The binder covers a stretch of β-strands and neighbouring loops on a DUF6314 domain-containing protein from Actinomycetes, a surface where aromatic and aliphatic side chains mix with charged ones.

Target sequence: MNTACGHPVCDLPAFLGGWWSLWRVISDPDGTRMGEFDGSGSFRAVDDVLVYEEQGTLRLGDYRGNAFRSLRYHVTGPGRAEVYFDYGGFFHTLDLRSGHCRTHHPCRDDLYQGEFGVADENRWWQRWVVSGPTKNHVLHTVFTRSDRIRVEGES

Starting minibinder, 67 residues: MAKYIQLLDPTLRYRAEADPLPPIDAEIRVFDEDDRPIAEGTLRFTARSGKSPLTWRPYRGPAPAYR

Predicted complex (target, then binder):
């Protein structure tokens, strides 16, 4: 068995919900840094969907500019979700019941292999390895909880 | 006139400022001031400030939006 088990997550909305600080590094396969993203992200529940949005500064080579993206996490069960792009296309599955997940995204001639891990209730990470005829790069993202949602009039 | 770019790579699907255009390999889609797609192409990702040819083609709407 692998040693990639992490902090189990059975309640994805409870774990993901709220605000995160994130840093993403983009590298070629030999580890040379090609770019990075530094910003904040949030998961907001709308019915059984977590609306994910991130914004910040993107650097790619000499480019530097403000950037935004969004995803939709459709919760499908304890610790599980299907992740979609904001325009509706399917991205990948997610299963964090063991605190670790390997996944993929099929895309034309390119292979997108993902690995996700939960370090604790306040930290998780993602790694994507992208390979294909015209591209080869690795993305590593660390999410650190920056704020918890205040529970109004409760408890 | 281009206002923003949309990176099309699944792991890098950012909407980002169009000026200046990145000198990096990326599948991109360019939008005008009215959020209309006007072009798409590939910019070359490089670890240095070198330039690569930019290939432009007319936008052809995503058919998968119905699927």
């Amino acid at each position: 068995m692998n040693t990639a088990c992490g902090h189990p997550v059975c309640d994805l909305p409870a774990f993901l919900g709220g605000w995160w600080s994130l840093w993403r590094v983009i590298s070629d396969p030999d580890g040379t840094r090609m770019g990075e993203f530094d910003g904040s992200g949030s998961f907001r529940a709308v019915d059984d969907v977590l609306v994910y949005e991130e914004q910040g500064t993107l650097r790619l080579g000499d480019y530097r500019g403000n950037a935004f993206r969004s995803l939709r996490y459709h919760v499908t069960g304890p610790g599980r979700a299907e992740v979609y792009f904001d325009y509706g296309g399917f991205f990948h599955t997610l299963d964090l019941r063991s605190g670790h997940c390997r996944t993929h995204h099929p895309c034309r001639d390119d292979l997108y292999q993902g690995e996700f891990g939960v370090a604790d209730e306040n930290r998780w990470w993602q790694r994507w390895v992208v390979s294909g005829p015209t591209k080869n790069h690795v993305l590593h993202t660390v999410f650190t909880r920056s704020d918890r949602i205040r529970v109004e009039g409760e408890s | 006139m281009a206002k923003y770019i949309q990176l099309l790579d699944p792991t890098l699907r950012y909407r980002a400022e169009a000026d200046p255009l990145p000198p990096i390999d990326a599948e991109i889609r360019v939008f005008d001031e009215d959020d209309r797609p006007i072009a798409e192409g590939t910019l070359r990702f490089t670890a240095r400030s070198g330039k690569s040819p930019l290939t432009w083609r007319p936008y052809r709407g995503p058919a998968p939006a119905y699927r």

At the outset, binder loop residues 9–12 lie against a patch around target Y112, W128 and L139. The binder's second strand pairs with target F68, and the following loop reaches target L60 and Y63. All structures and binding effects here are computed, not measured. Each mutant is built on and compared with the best design so far, called the template.

## Mutant 1: R13N

Binder R13, in the loop before the second strand, rests against target F85 and Y87. With R13N applied, binding is presumably enhanced, and this becomes the template. N13 hydrogen-bonds to target R69, as does the backbone of binder P10. A small neutral amide probably suits the neighbourhood of R69 better than another positive charge.

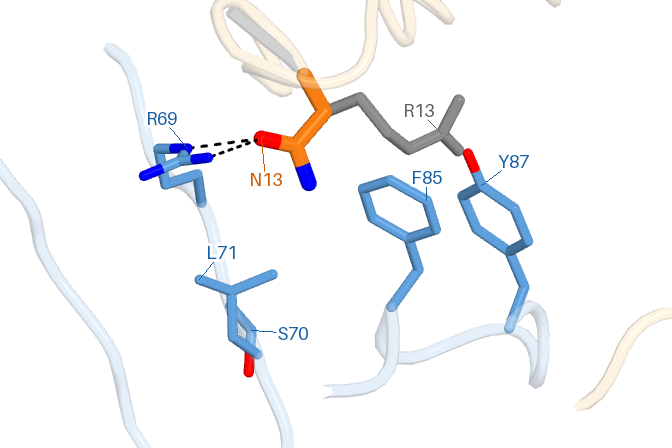
R13N near target R69, F85 and Y87, with the old side chain gray, the new one orange and target residues blue. Dashes in these pictures mark polar contacts in a single prediction; a bond that most other predictions lack is treated as absent in the text.

## Mutant 2: D9H, R15E, E17R

Binder D9 forms a hydrogen bond with target Y112 and a salt bridge with K135. R15 pairs backbones with target F68, and E17 meets target Y63, G65 and N66. In silico, affinity falls far below the template's. No reliable pose emerges. Losing the salt bridge may contribute, but the charge changes cannot be separated.

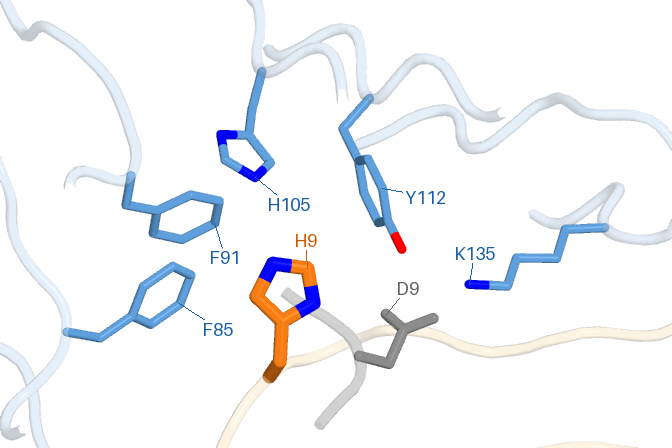
D9H beside target Y112 and K135.

## Mutant 3: T11P

Binder T11 nestles against target Y112, W128 and L139. Once T11P is introduced, the design is predicted to bind more weakly. Its placement is uncertain; proline may distort the loop by restricting the backbone and removing an amide hydrogen.

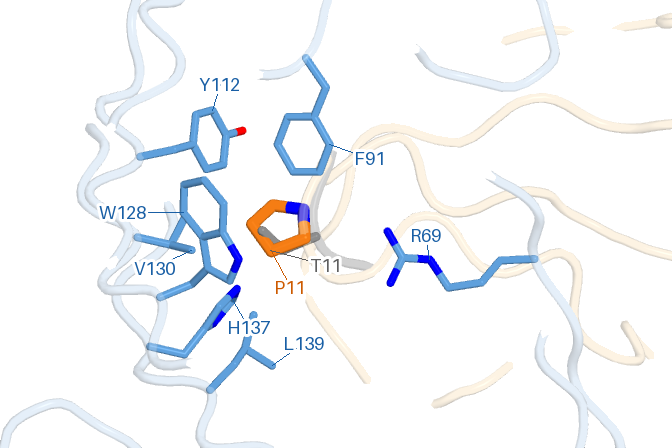
T11P among target Y112, W128 and L139.

## Mutant 4: P22D, D25E

In the loop after the second strand, binder P22 touches target Y63, while D25 has no steady partner. As far as predicted binding goes, the pair is detrimental. The complex cannot be modelled confidently, though trading a nonpolar ring for a charge beside Y63 is a plausible cost.

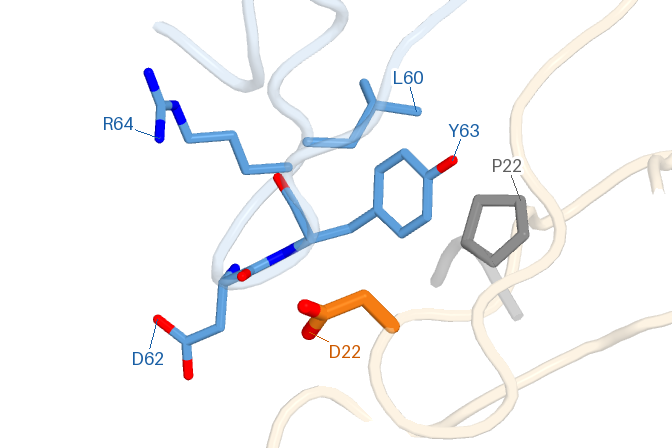
P22D laid onto the template's pose, near target L60 and Y63.

## Mutant 5: Y14W, R15V

Binder Y14, on the second strand, sits in a pocket of target F37, L58, A67, F68 and R69, hydrogen-bonding to R24 and E54. Its neighbour R15 lies along target F68. With both mutations applied, binding is presumably much reduced. No dependable pose results. Tryptophan may fit the pocket poorly, but valine could share the blame.

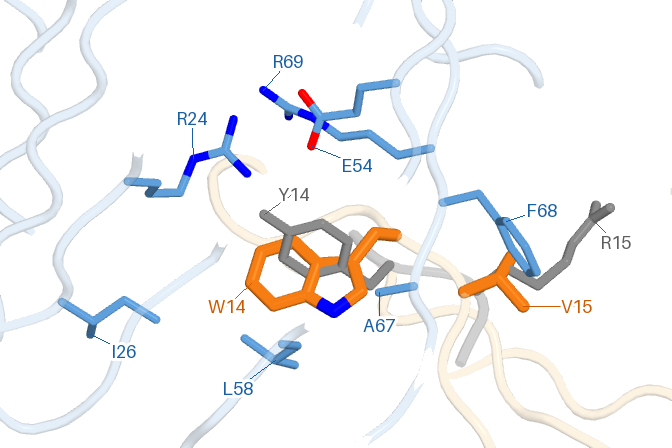
Y14W and R15V with target R24, E54 and F68.

## Mutant 6: E27D, R29I

On the binder's third strand, E27 forms a salt bridge with target R108, and R29 makes no lasting contact. In silico, affinity improves over the template, and both mutations are kept. Neither new residue steadily touches the target. Packing changes elsewhere, with binder A16 meeting target A67, but the contacts do not explain the gain.

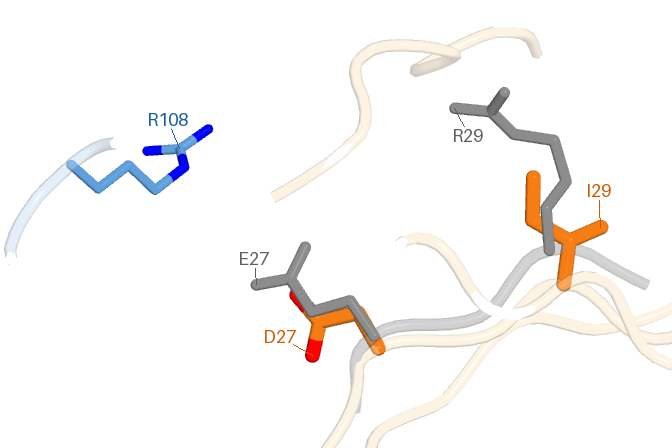
E27D and R29I with target R108.

## Mutant 7: E17L, I28V, P53T

Binder E17 hydrogen-bonds to target Y63 and N66, while strand residues I28 and P53 have no stable target contacts. Once these mutations are introduced, the design is predicted to bind more tightly, and it becomes the template. L17 keeps only the backbone bond to Y63, and binder P10 regains contacts with target R69 and F91. The N66 bonds appear dispensable, but no single mutation can be credited.

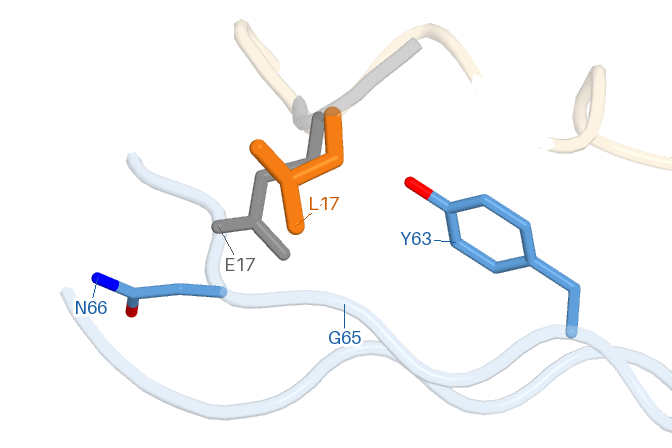
E17L beside target Y63, G65 and N66.

## Mutant 8: T11F

Binder T11 now touches target F91, Y112, W128 and L139. For modelled binding, T11F is strongly detrimental. The ring reaches target V130, but binder D9 loses target Y112, and binder P10 loses its bond to target R69. The extra bulk probably displaces the loop, despite the hydrophobic surroundings.

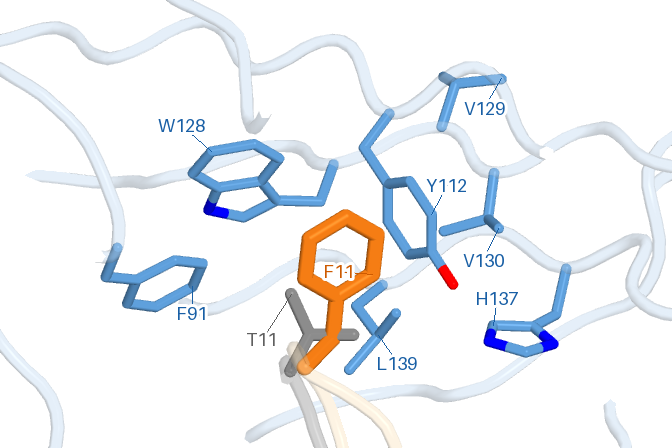
T11F among target Y112, W128, V130 and L139.

## Mutant 9: Y66P

Near the binder's C-terminus, Y66 lies against target F85 and Y87, hydrogen-bonding to D86 and, through the backbone, to Y87. With Y66P applied, binding is presumably reduced. Proline retains only the packing against Y87, so the lost bonds and aromatic surface likely matter in this pose.

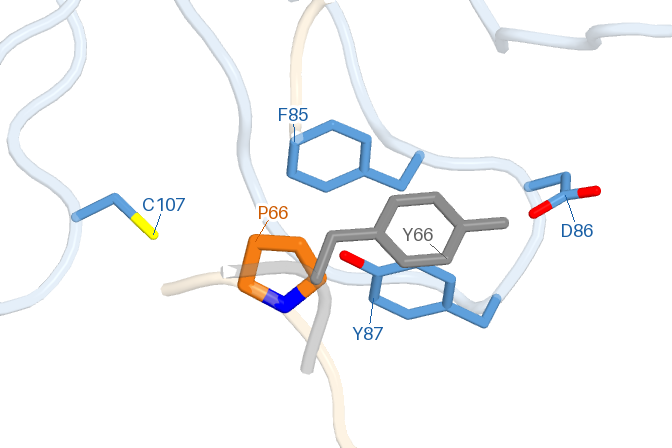
Y66P near target F85, D86 and Y87.

## Mutant 10: Y14F, L21Y

Binder Y14 still bonds to target R24 and E54, while loop residue L21 grazes target Y63. In silico, affinity declines steeply relative to the template. F14 stays in the pocket without either bond, and Y21 remains marginal. The missing hydroxyl is the likelier cause, though Y14F is not tested alone.

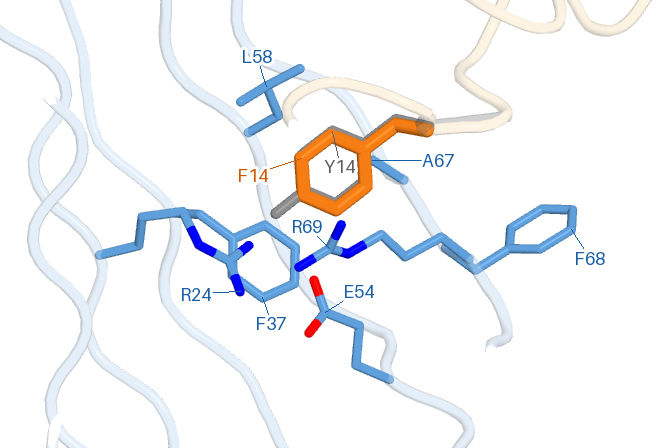
Y14F with target R24, F37, E54 and L58.

## Mutant 11: N13P, P20D, A65R

All three are binder loop positions: N13 bonds to target R69 and S70, P20 touches target Y63, and A65 touches target Y87. Once mutated, the design is expected to bind far more weakly. P13 loses the hydrogen bonds, D20 scarcely reaches Y63, and R65 still meets Y87. Either of the first two changes could account for the drop.

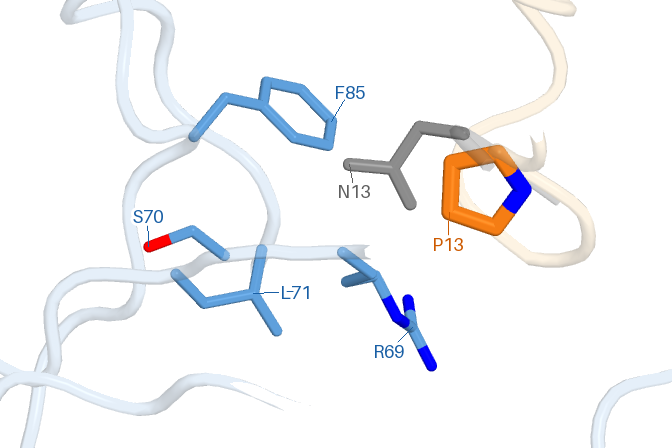
N13P beside target R69 and S70.

## Mutant 12: L12Q, Y14I, I24Y

Binder L12 contacts target I26, H137 and L139, Y14 fills its pocket, and I24 leans on target L60. As far as predicted binding goes, the combination is highly detrimental. The binder finds no trustworthy placement. Making position 12 polar while stripping the pocket of its ring and hydroxyl may both be costly.

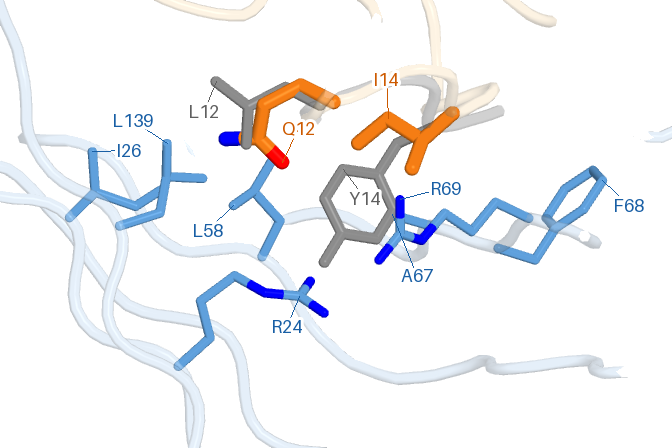
Y14I and L12Q near target R24, I26, L58 and L139.

## Mutant 13: A65R

Binder A65, which touches target Y87, now changes alone. With A65R applied, binding is presumably maintained, and the template stays unchanged. Arginine keeps the same contact, suggesting that the loss in mutant 11 comes from N13P, P20D or both.

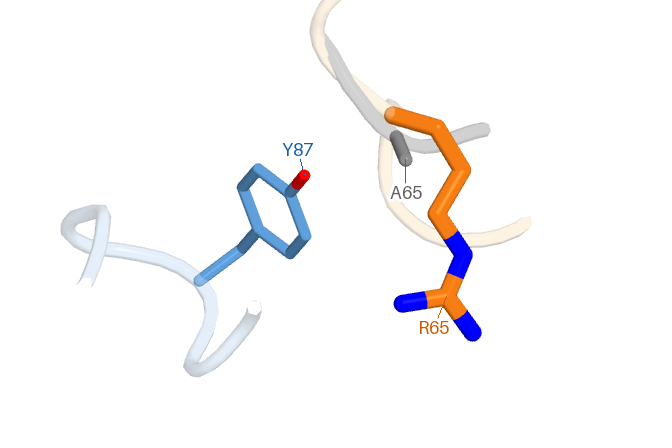
A65R beside target Y87.

## Mutant 14: D9S, L17P, P23I

Binder D9 engages target Y112 and K135, the L17 backbone bonds to target Y63, and P23 rests on target L60 and Y63. Computed affinity drops far below the template's. No pose is convincing. As in mutant 2, removing D9 accompanies a large loss, but moving the prolines could also reshape the later loop.

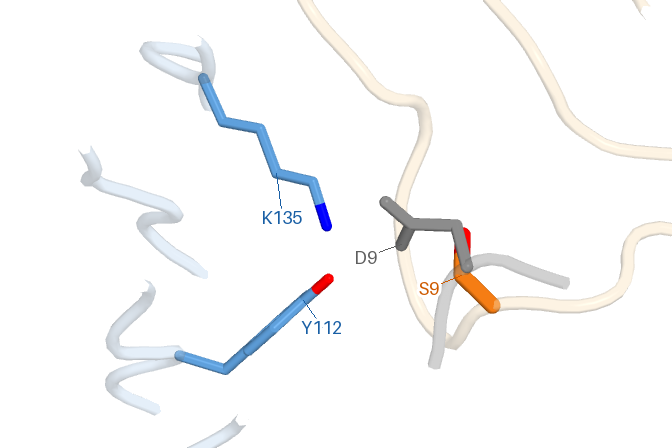
D9S with target Y112 and K135.

## Mutant 15: R15Y

Binder R15 lies against target F68 and pairs with its backbone. Once R15Y is introduced, the design is predicted to bind more tightly, making it the new template.

The pose shifts, and Y15 settles against target L58 and A67. Binder N13 takes over the hydrogen bonds to target R24 and E54, while binder Y14 pairs with target F68 and bonds to D86. Binder Y4 and Q6 also reach target F68 and D86, respectively. The second strand appears to slip by one residue, perhaps because the new ring favors the nonpolar patch at L58.

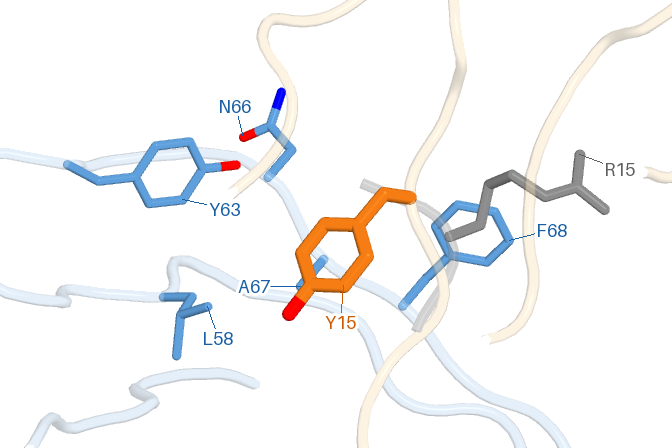
R15Y near target L58, A67 and F68.

## Mutant 16: P37M

Binder loop residue P37 now rests on target Y87. For modelled binding, P37M is detrimental. Methionine makes no steady contact, and the pose moves again, separating binder Y4 from target F68 and breaking the bond from binder N13 to target R24. Proline's compact ring may help hold the template's arrangement.

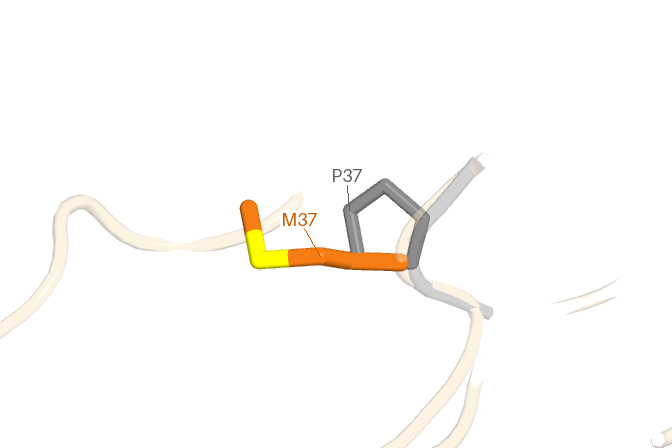
P37M with the old binder laid onto the new pose and no target residue close enough to draw.

## Mutant 17: A16V, D19E, P22I

Binder A16 brushes target F68, D19 bonds to target N66, and P22 touches target Y63. In silico, affinity is on par with the template, which is retained. In a shifted pose, V16 meets target A67 and I22 spans target L60 and Y63, while E19 loses N66. Added nonpolar contact may offset lost hydrogen bonds.

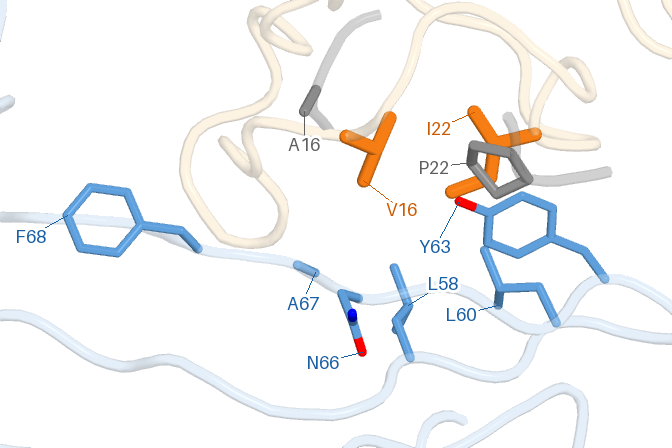
P22I and A16V near target L60, Y63 and A67.

## Mutant 18: Y14F, Y66R

Binder Y14 now pairs with target F68 and bonds to S70 and D86, while Y66 has no steady contact. Once both are replaced, predicted binding is neither tighter nor weaker, and the template stands. F14 preserves the backbone pairing, and R66 lies on target F85 and Y87. The contrast with mutant 10 suggests that the hydroxyl matters less once binder N13 serves target R24 and E54, although R66 could be compensating.

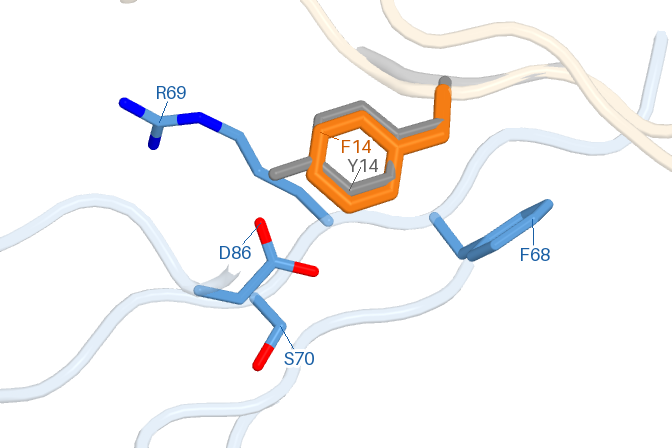
Y14F with target F68, R69, S70 and D86.

## Mutant 19: P10Y, D19Y, P20I

Binder P10 sits among target F85, F91 and Y112, its backbone bonded to R69. Binder D19 bonds to target N66, and the P20 backbone to target Y63. As far as predicted binding goes, these mutations are severely detrimental. The pose is unresolved. Tyrosine may be too large for the P10 site, but its effect is not isolated.

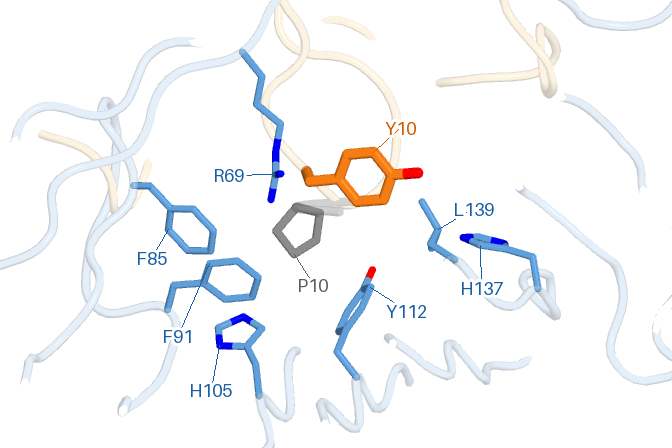
P10Y laid onto the template's pose, among target R69, F85, F91 and Y112.

## The resulting design

The best design overall is mutant 15, carrying R13N, R15Y, E17L, E27D, I28V, R29I and P53T. It is predicted to bind far better than the start, and its interface is modelled with confidence.

Final sequence: MAKYIQLLDPTLNYYALADPLPPIDADVIVFDEDDRPIAEGTLRFTARSGKSTLTWRPYRGPAPAYR

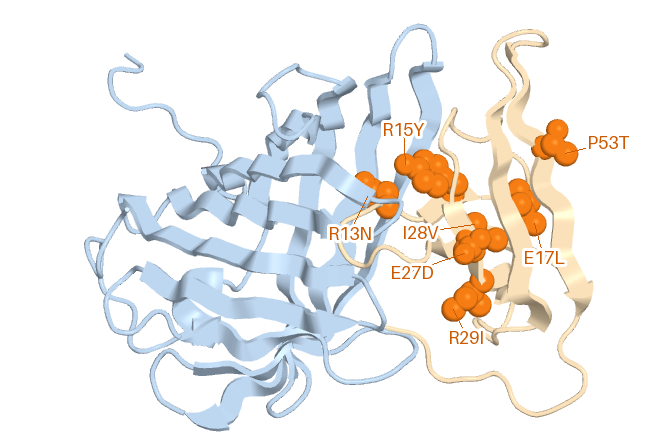
The whole final complex, with the target pale blue, the binder pale orange and side chains that differ from the start as orange spheres.

The predictions favor a compact binder loop of D9, P10 and T11 against the aromatic patch around target Y112. The evidence is clearest at position 11, where proline and phenylalanine each do harm alone; support for D9 and P10 comes only from combined mutations.

Along the second strand, they favor backbone pairing with target F68, a hydrogen-bonding partner for target R24 and E54, and an aromatic ring against target L58 and A67. Binder Y14, N13 and Y15 fill these roles, respectively. At the edges, the models place nonpolar residues at binder positions 22–24 against target L60 and Y63, and prefer proline to methionine at position 37, beside target Y87.

The changes to avoid, on these predictions, are bulky rings at positions 10 and 11, new prolines at contact positions, and anything that leaves target R24 and E54 without a partner. Which binder residue supplies that partner depends on the pose, so each position's role needs rechecking after a shift.